Client: An aspartate flanked by two glycines marks a site on my target, the NIF system FeS cluster assembly NifU C-terminal domain-containing protein from Sphingobium. The binder is an antibody Fv.

Target sequence: MDDAVLGVLRPLINGDGLDLEVRRFDPMSGTLNLRLFDGKDPCTVCRMSADLLAEIALPIARKVDPRVRRITIEDDRPEDGR

Starting design: VH: EVQLVESGGGLVQPGKSLKLSCEASGFPLGTVPMHWVRQAPGRGLESVAYINPDGSEIKYADAVKGRFTVSRDNAKNLLFLQMNILKSEDTAMYYCARLHPPYTYWGQGTMVTVSS VL: DIQMTQSPSSLPASLGDRVTINCQASQDIEFLLNWYQQKPGKAPKLLIYYEQFLQDGVPSRFSGSGSGRDSSFTISSLESEDIGSYYCQQSLQDLPTFGPGTKLEIK

Consultant: Every structure and binding outcome we discuss is computed by a predictive model, not measured. Binder residues carry VH or VL, and all others belong to the target. Numbering is sequential along each chain, and the template is the best design so far.

Client: The first round is VH D54N + VL F31R. VH D54 forms a salt bridge with K40, close to the like-charged D41, and VL F31 rests against V8, L12 and I60. Is this a downgrade from the starting design?

Consultant: Yes, a predicted downgrade, with no reliable pose. Losing the salt bridge or putting a charge on a hydrophobic patch could each be responsible.

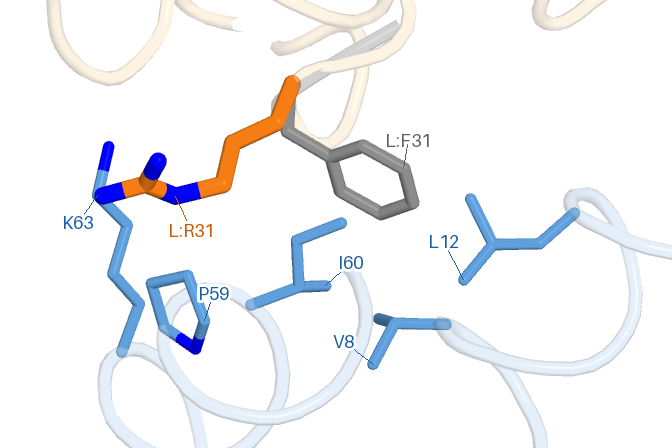
VL F31R near target V8, L12 and I60, with the variant laid onto the earlier pose, the old side chain gray, the new one orange and target residues blue. In every panel, a dashed line is a polar contact in that particular model; a bond that most other predictions lack is treated as absent in the text.

Client: VH R98 forms a salt bridge with that aspartate, D16. Would you tag VH R98N as better, worse or a tie?

Consultant: Worse, by a large predicted margin, and the binder's placement becomes uncertain. Asparagine is short and neutral, so it probably cannot replace the charge pair.

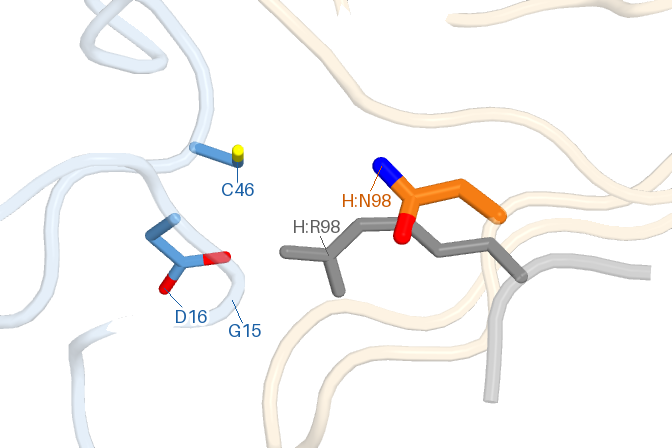
VH R98N near target G15, D16 and C46.

Client: VH Y103 lies against C46, R47 and M48 and hydrogen-bonds to the R47 backbone. Assess whether VH Y103F damages binding.

Consultant: It doesn't; predicted binding is stable, and the template stays. Phenylalanine loses the hydrogen bond but keeps the same neighbours, suggesting that the ring matters more than the hydroxyl.

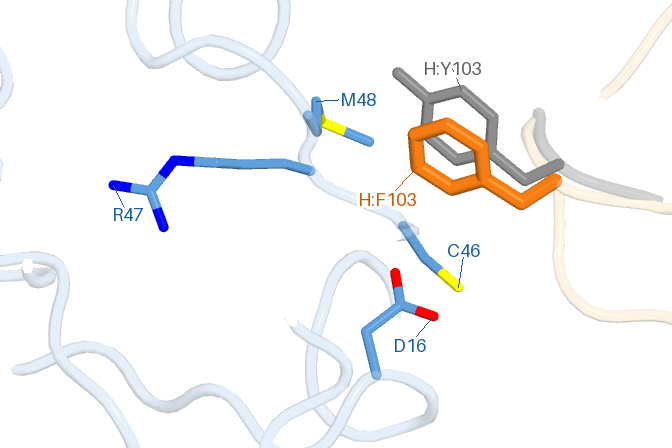
VH Y103F near target C46, R47 and M48.

Client: VH P53 has no steady target contact, and VL L32 touches P11. Does VH P53K + VL L32Y improve binding?

Consultant: Yes, in the prediction, and this becomes the template. VH K53 hydrogen-bonds to the K40 backbone, while VL Y32 keeps P11 and bonds to the V8 backbone. VH D54 loses both its K40 bridge and its unfavorable closeness to D41, and VL F31 loses L12. The new hydrogen bonds plausibly explain the gain, though neither mutation can be credited alone.

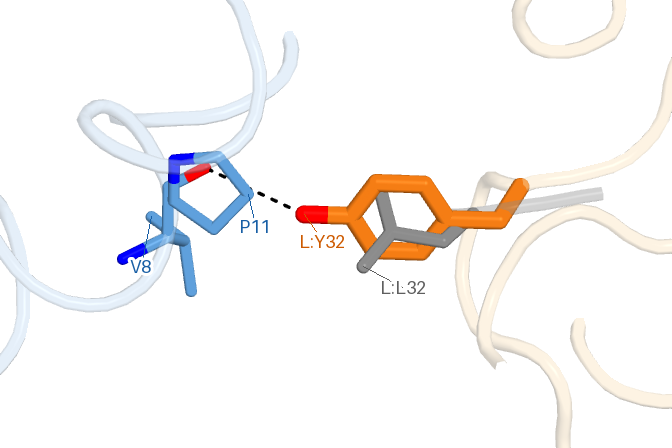
VL L32Y near target V8 and P11.

Client: VL F53 sits against I56 and P59. Does binding get worse or better with VL F53L?

Consultant: Much worse, the model predicts, and no dependable pose emerges. Leucine is also hydrophobic, so this stretch of helix may need the broader face of a ring.

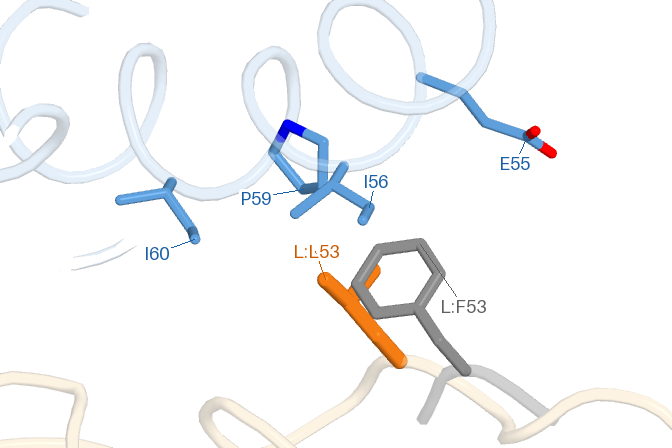
VL F53L near target E55, I56, P59 and I60.

Client: In this template, VH R98 pairs with D16 and also touches C46. Does VH R98L bind less or more avidly?

Consultant: Less avidly, as modelled. Leucine only grazes V45. VH H100 gains a hydrogen bond to D16, but contacts with P42, L12 and V8 slip elsewhere. Both polar and hydrophobic replacements fall short, which points to arginine's charge and reach.

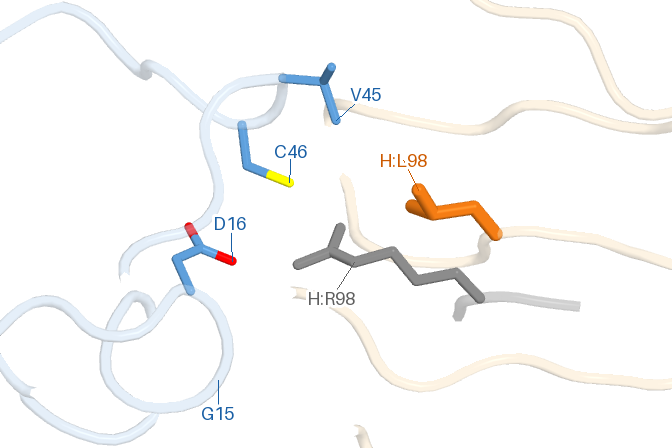
VH R98L near target D16, V45 and C46.

Client: Next is VH P101M + VL Y50H. VH P101 just brushes L12, while VL Y50 leans on it. Should I consider this a downgrade?

Consultant: Yes, a large predicted downgrade, without a trustworthy pose. Removing proline may loosen the loop, and histidine may cover L12 poorly, but the effects cannot be separated.

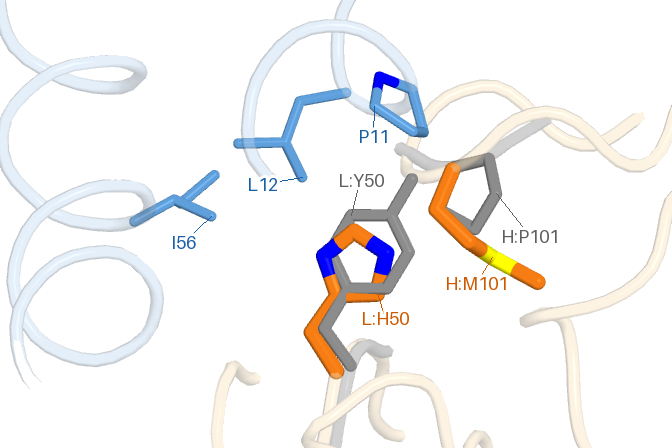
VH P101M + VL Y50H near target P11, L12 and I56.

Client: Take VL Y50L alone, replacing that same tyrosine against L12. Better, worse or a tie?

Consultant: Worse, by prediction. Leucine still reaches L12, but VH H100 stops nestling against that residue and VH F27 loses V45. The tyrosine may help seat the surrounding loops.

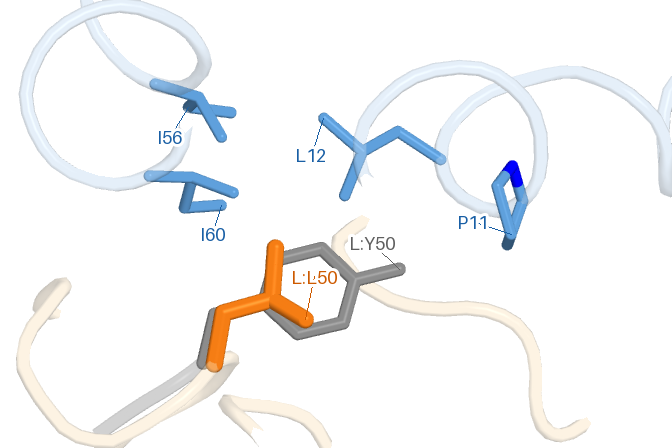
VL Y50L near target P11, L12, I56 and I60.

Client: VL Y49, in the framework, contacts I56. Assess whether VL Y49V damages binding.

Consultant: It does; predicted binding suffers badly, and the model finds no convincing pose. Valine is probably too short to fill the ring's space.

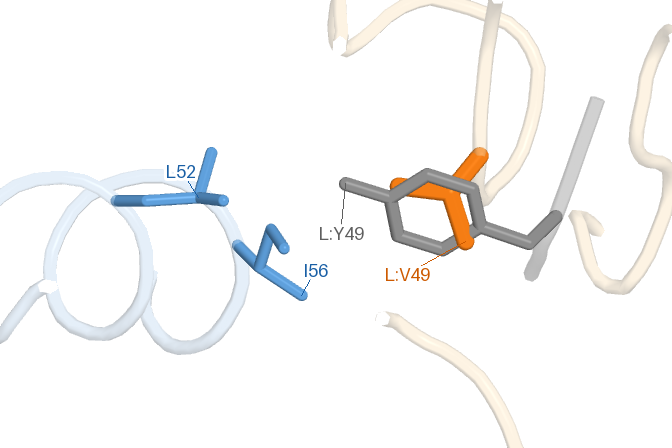
VL Y49V near target L52 and I56.

Client: Does VL Y49F, at the same contact with I56, improve binding?

Consultant: No, it's predicted to be roughly neutral, so the template keeps tyrosine. Phenylalanine holds I56, although VL F31 loses its V8 contact and VL Y32 its V8 hydrogen bond. Set beside valine, this suggests that the ring matters and its hydroxyl is optional.

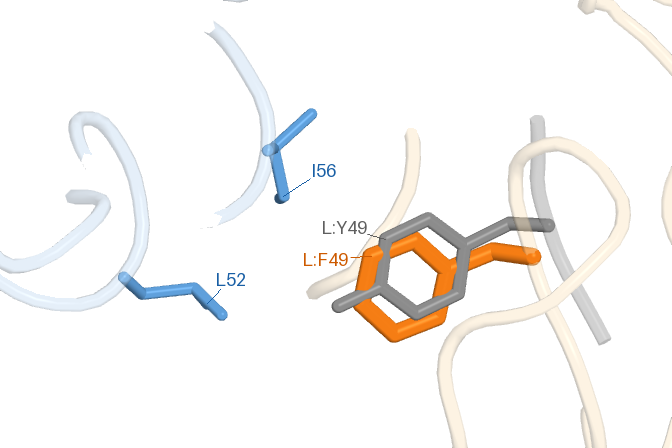
VL Y49F near target L52 and I56.

Client: VL Y32 bonds to the V8 backbone and rests on P11. Does VL Y32P bind less or more avidly than the template?

Consultant: Less avidly, in the model. Proline makes no lasting target contact, and VL F31 trades V8 for K63. Proline lacks tyrosine's reach and hydrogen-bond donor, and it may also distort the loop.

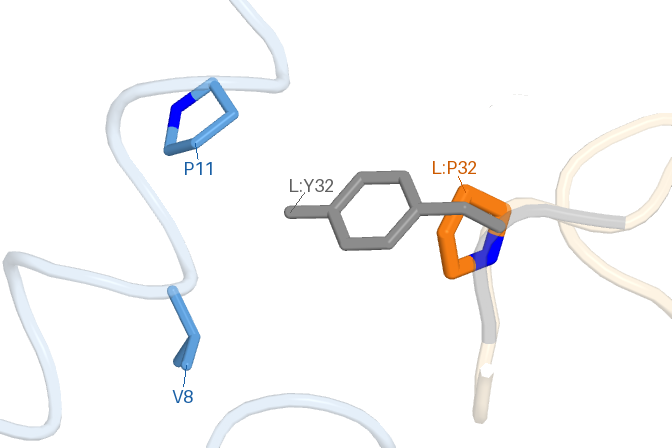
VL Y32P near target V8 and P11.

Client: VH Y103F comes up again, now on the template carrying VH P53K + VL L32Y. The tyrosine still meets C46, R47 and M48 and bonds to the R47 backbone. Is it a downgrade?

Consultant: No, a predicted upgrade, and it becomes the template. The ring keeps its neighbours without the hydrogen bond, and VL F31 loses V8. These contacts don't explain the gain, but the same mutation can evidently fare differently in another background.

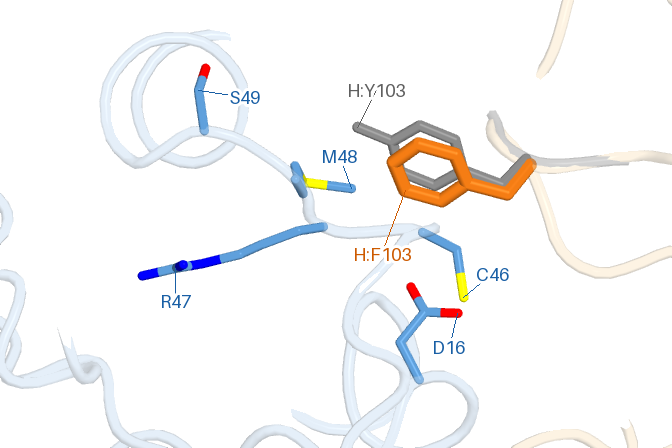
VH Y103F near target C46, R47, M48 and S49.

Client: VH Y105 only skims V45 and C46. How would you tag VH Y105N: better, worse or a tie?

Consultant: Far worse, as computed. Asparagine has no steady hold on the target. VH F27 loses V45, VH T31 loses P42, and VH R98 loses a hydrogen bond to the G15 backbone. The tyrosine probably supports other binder residues despite its own light contact.

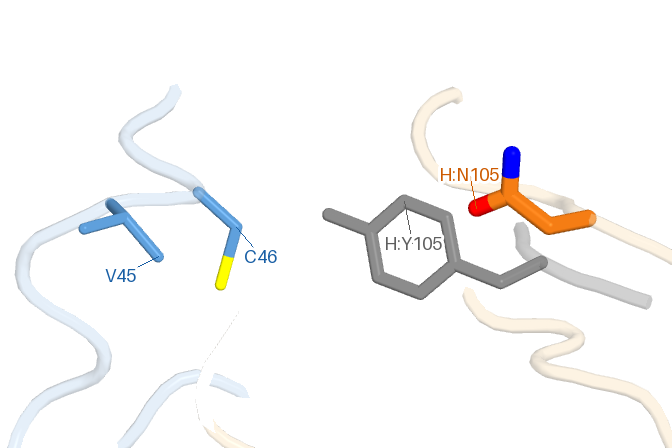
VH Y105N near target V45 and C46.

Client: VL F31 now rests on I60. Does binding get worse or better with VL F31Y?

Consultant: Most likely neither, the model says, so the template stands. Tyrosine reaches P59, I60 and K63, and gains elsewhere include a salt bridge from VL D28 to K63. However, VH F27 loses V45 and VH P102 loses M48, so the changes may cancel.

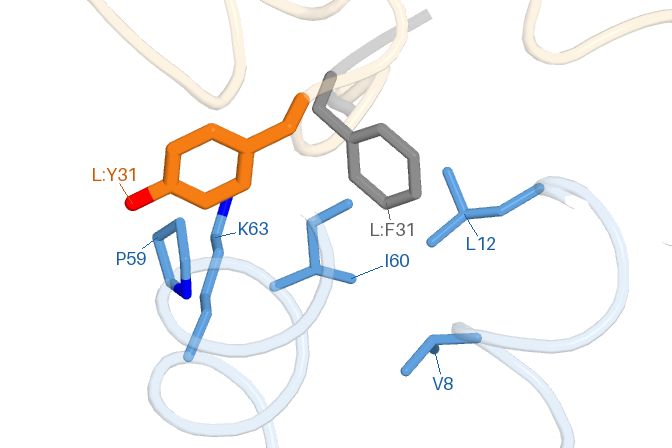
VL F31Y near target P59, I60 and K63.

Client: VH T31 fits against P42 and C43, while VL Y32 has only faint contact with V8 and P11 in this template. Does VH T31F + VL Y32L improve binding?

Consultant: No, it makes predicted binding much worse. VH F31 meets V45 instead, and VL L32 touches P11. VH V32 loses C43, and VH K53 loses its bond to K40. The bulky ring may displace the VH loops, though removing the VL tyrosine could contribute too.

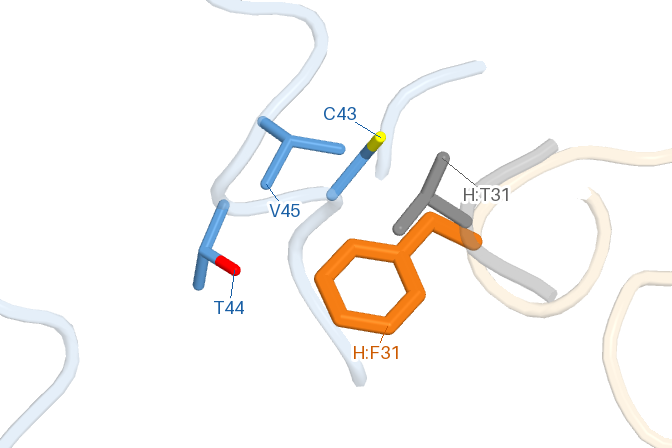
VH T31F near target C43, T44 and V45, with the old binder laid onto the new pose.

Client: VL E30 has no consistent contact with the target. Does VL E30L bind less or more avidly?

Consultant: Far more avidly, by prediction, and it becomes the template. Leucine settles against V8 and K63. VL D28 gains a salt bridge to K63, VL F31 reaches P59 and VH P33 meets G15, while VH F27 loses V45 and VL Y49 loses I56. Leucine likely suits both the valine and the hydrocarbon stem of the lysine, leaving its charged tip free to pair.

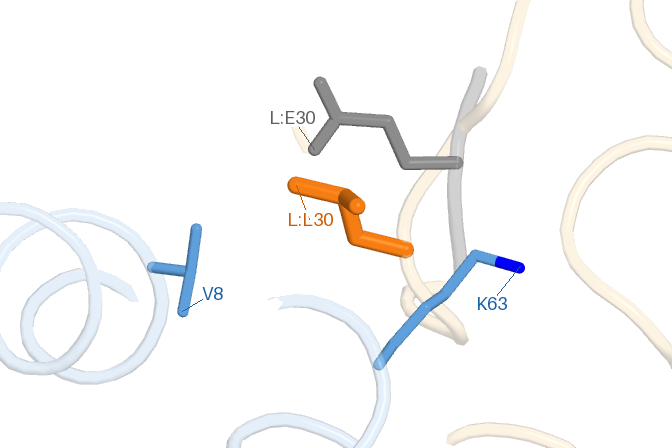
VL E30L near target V8 and K63.

Client: VL D28S replaces the aspartate now paired with K63. Is that a downgrade?

Consultant: Yes, a predicted downgrade. Serine makes no steady contact, VL L30 loses V8 and K63, and VL F31 loses P59. Some earlier contacts with V8, V45 and I56 return without making up the difference. The salt bridge probably helps hold this loop against the target.

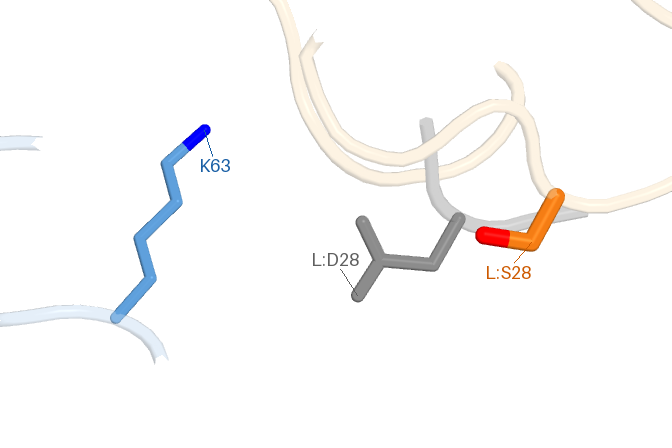
VL D28S near target K63.

Client: Which design comes out best overall?

Consultant: The one carrying VH P53K + VH Y103F + VL E30L + VL L32Y. It is predicted to bind far better than the start, and its interface is modelled with confidence.

Final design: VH: EVQLVESGGGLVQPGKSLKLSCEASGFPLGTVPMHWVRQAPGRGLESVAYINKDGSEIKYADAVKGRFTVSRDNAKNLLFLQMNILKSEDTAMYYCARLHPPFTYWGQGTMVTVSS VL: DIQMTQSPSSLPASLGDRVTINCQASQDILFYLNWYQQKPGKAPKLLIYYEQFLQDGVPSRFSGSGSGRDSSFTISSLESEDIGSYYCQQSLQDLPTFGPGTKLEIK

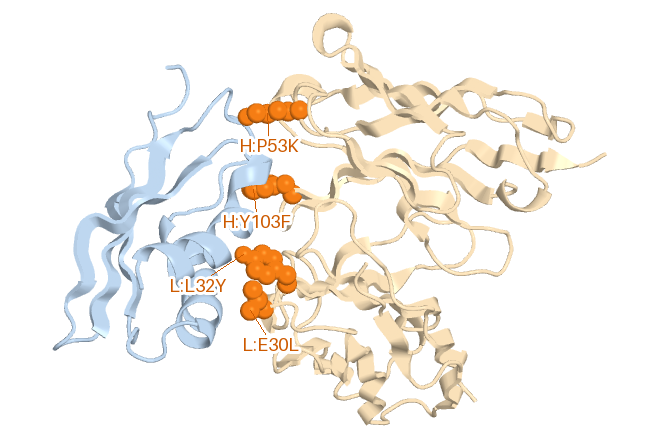
The whole final complex, with the target pale blue, the binder pale orange and side chains that differ from the start as orange spheres.

Client: What does this target want from a binder?

Consultant: The predictions favor hydrophobic coverage anchored by charge pairs: arginine at VH 98 for D16, and aspartate at VL 28 for K63. Beside D16, VH H100 adds hydrogen bonds to that side chain and to the P11 and L12 backbone.

Across the helices bearing V8, L12, I56 and I60, they favor leucine at VL 30 and aromatic rings at VL 31, 32, 50 and 53, with VL Y32 also bonding to the V8 backbone. Phenylalanine and tyrosine do about equally well at VL 31 and VL 49.

Along the target loop from K40 to M48, the favored design has a small threonine at VH 31, phenylalanine at VH 103 and a lysine reaching the backbone from VH 53. The evidence for VH 31 and VH 53 comes only from paired mutations.

The predictions argue against neutralizing either anchoring charge, putting proline at VL 32, or swapping the rings for smaller side chains. That includes VH Y105 and VL Y49, which seem to matter even though neither is a main contact in the final complex.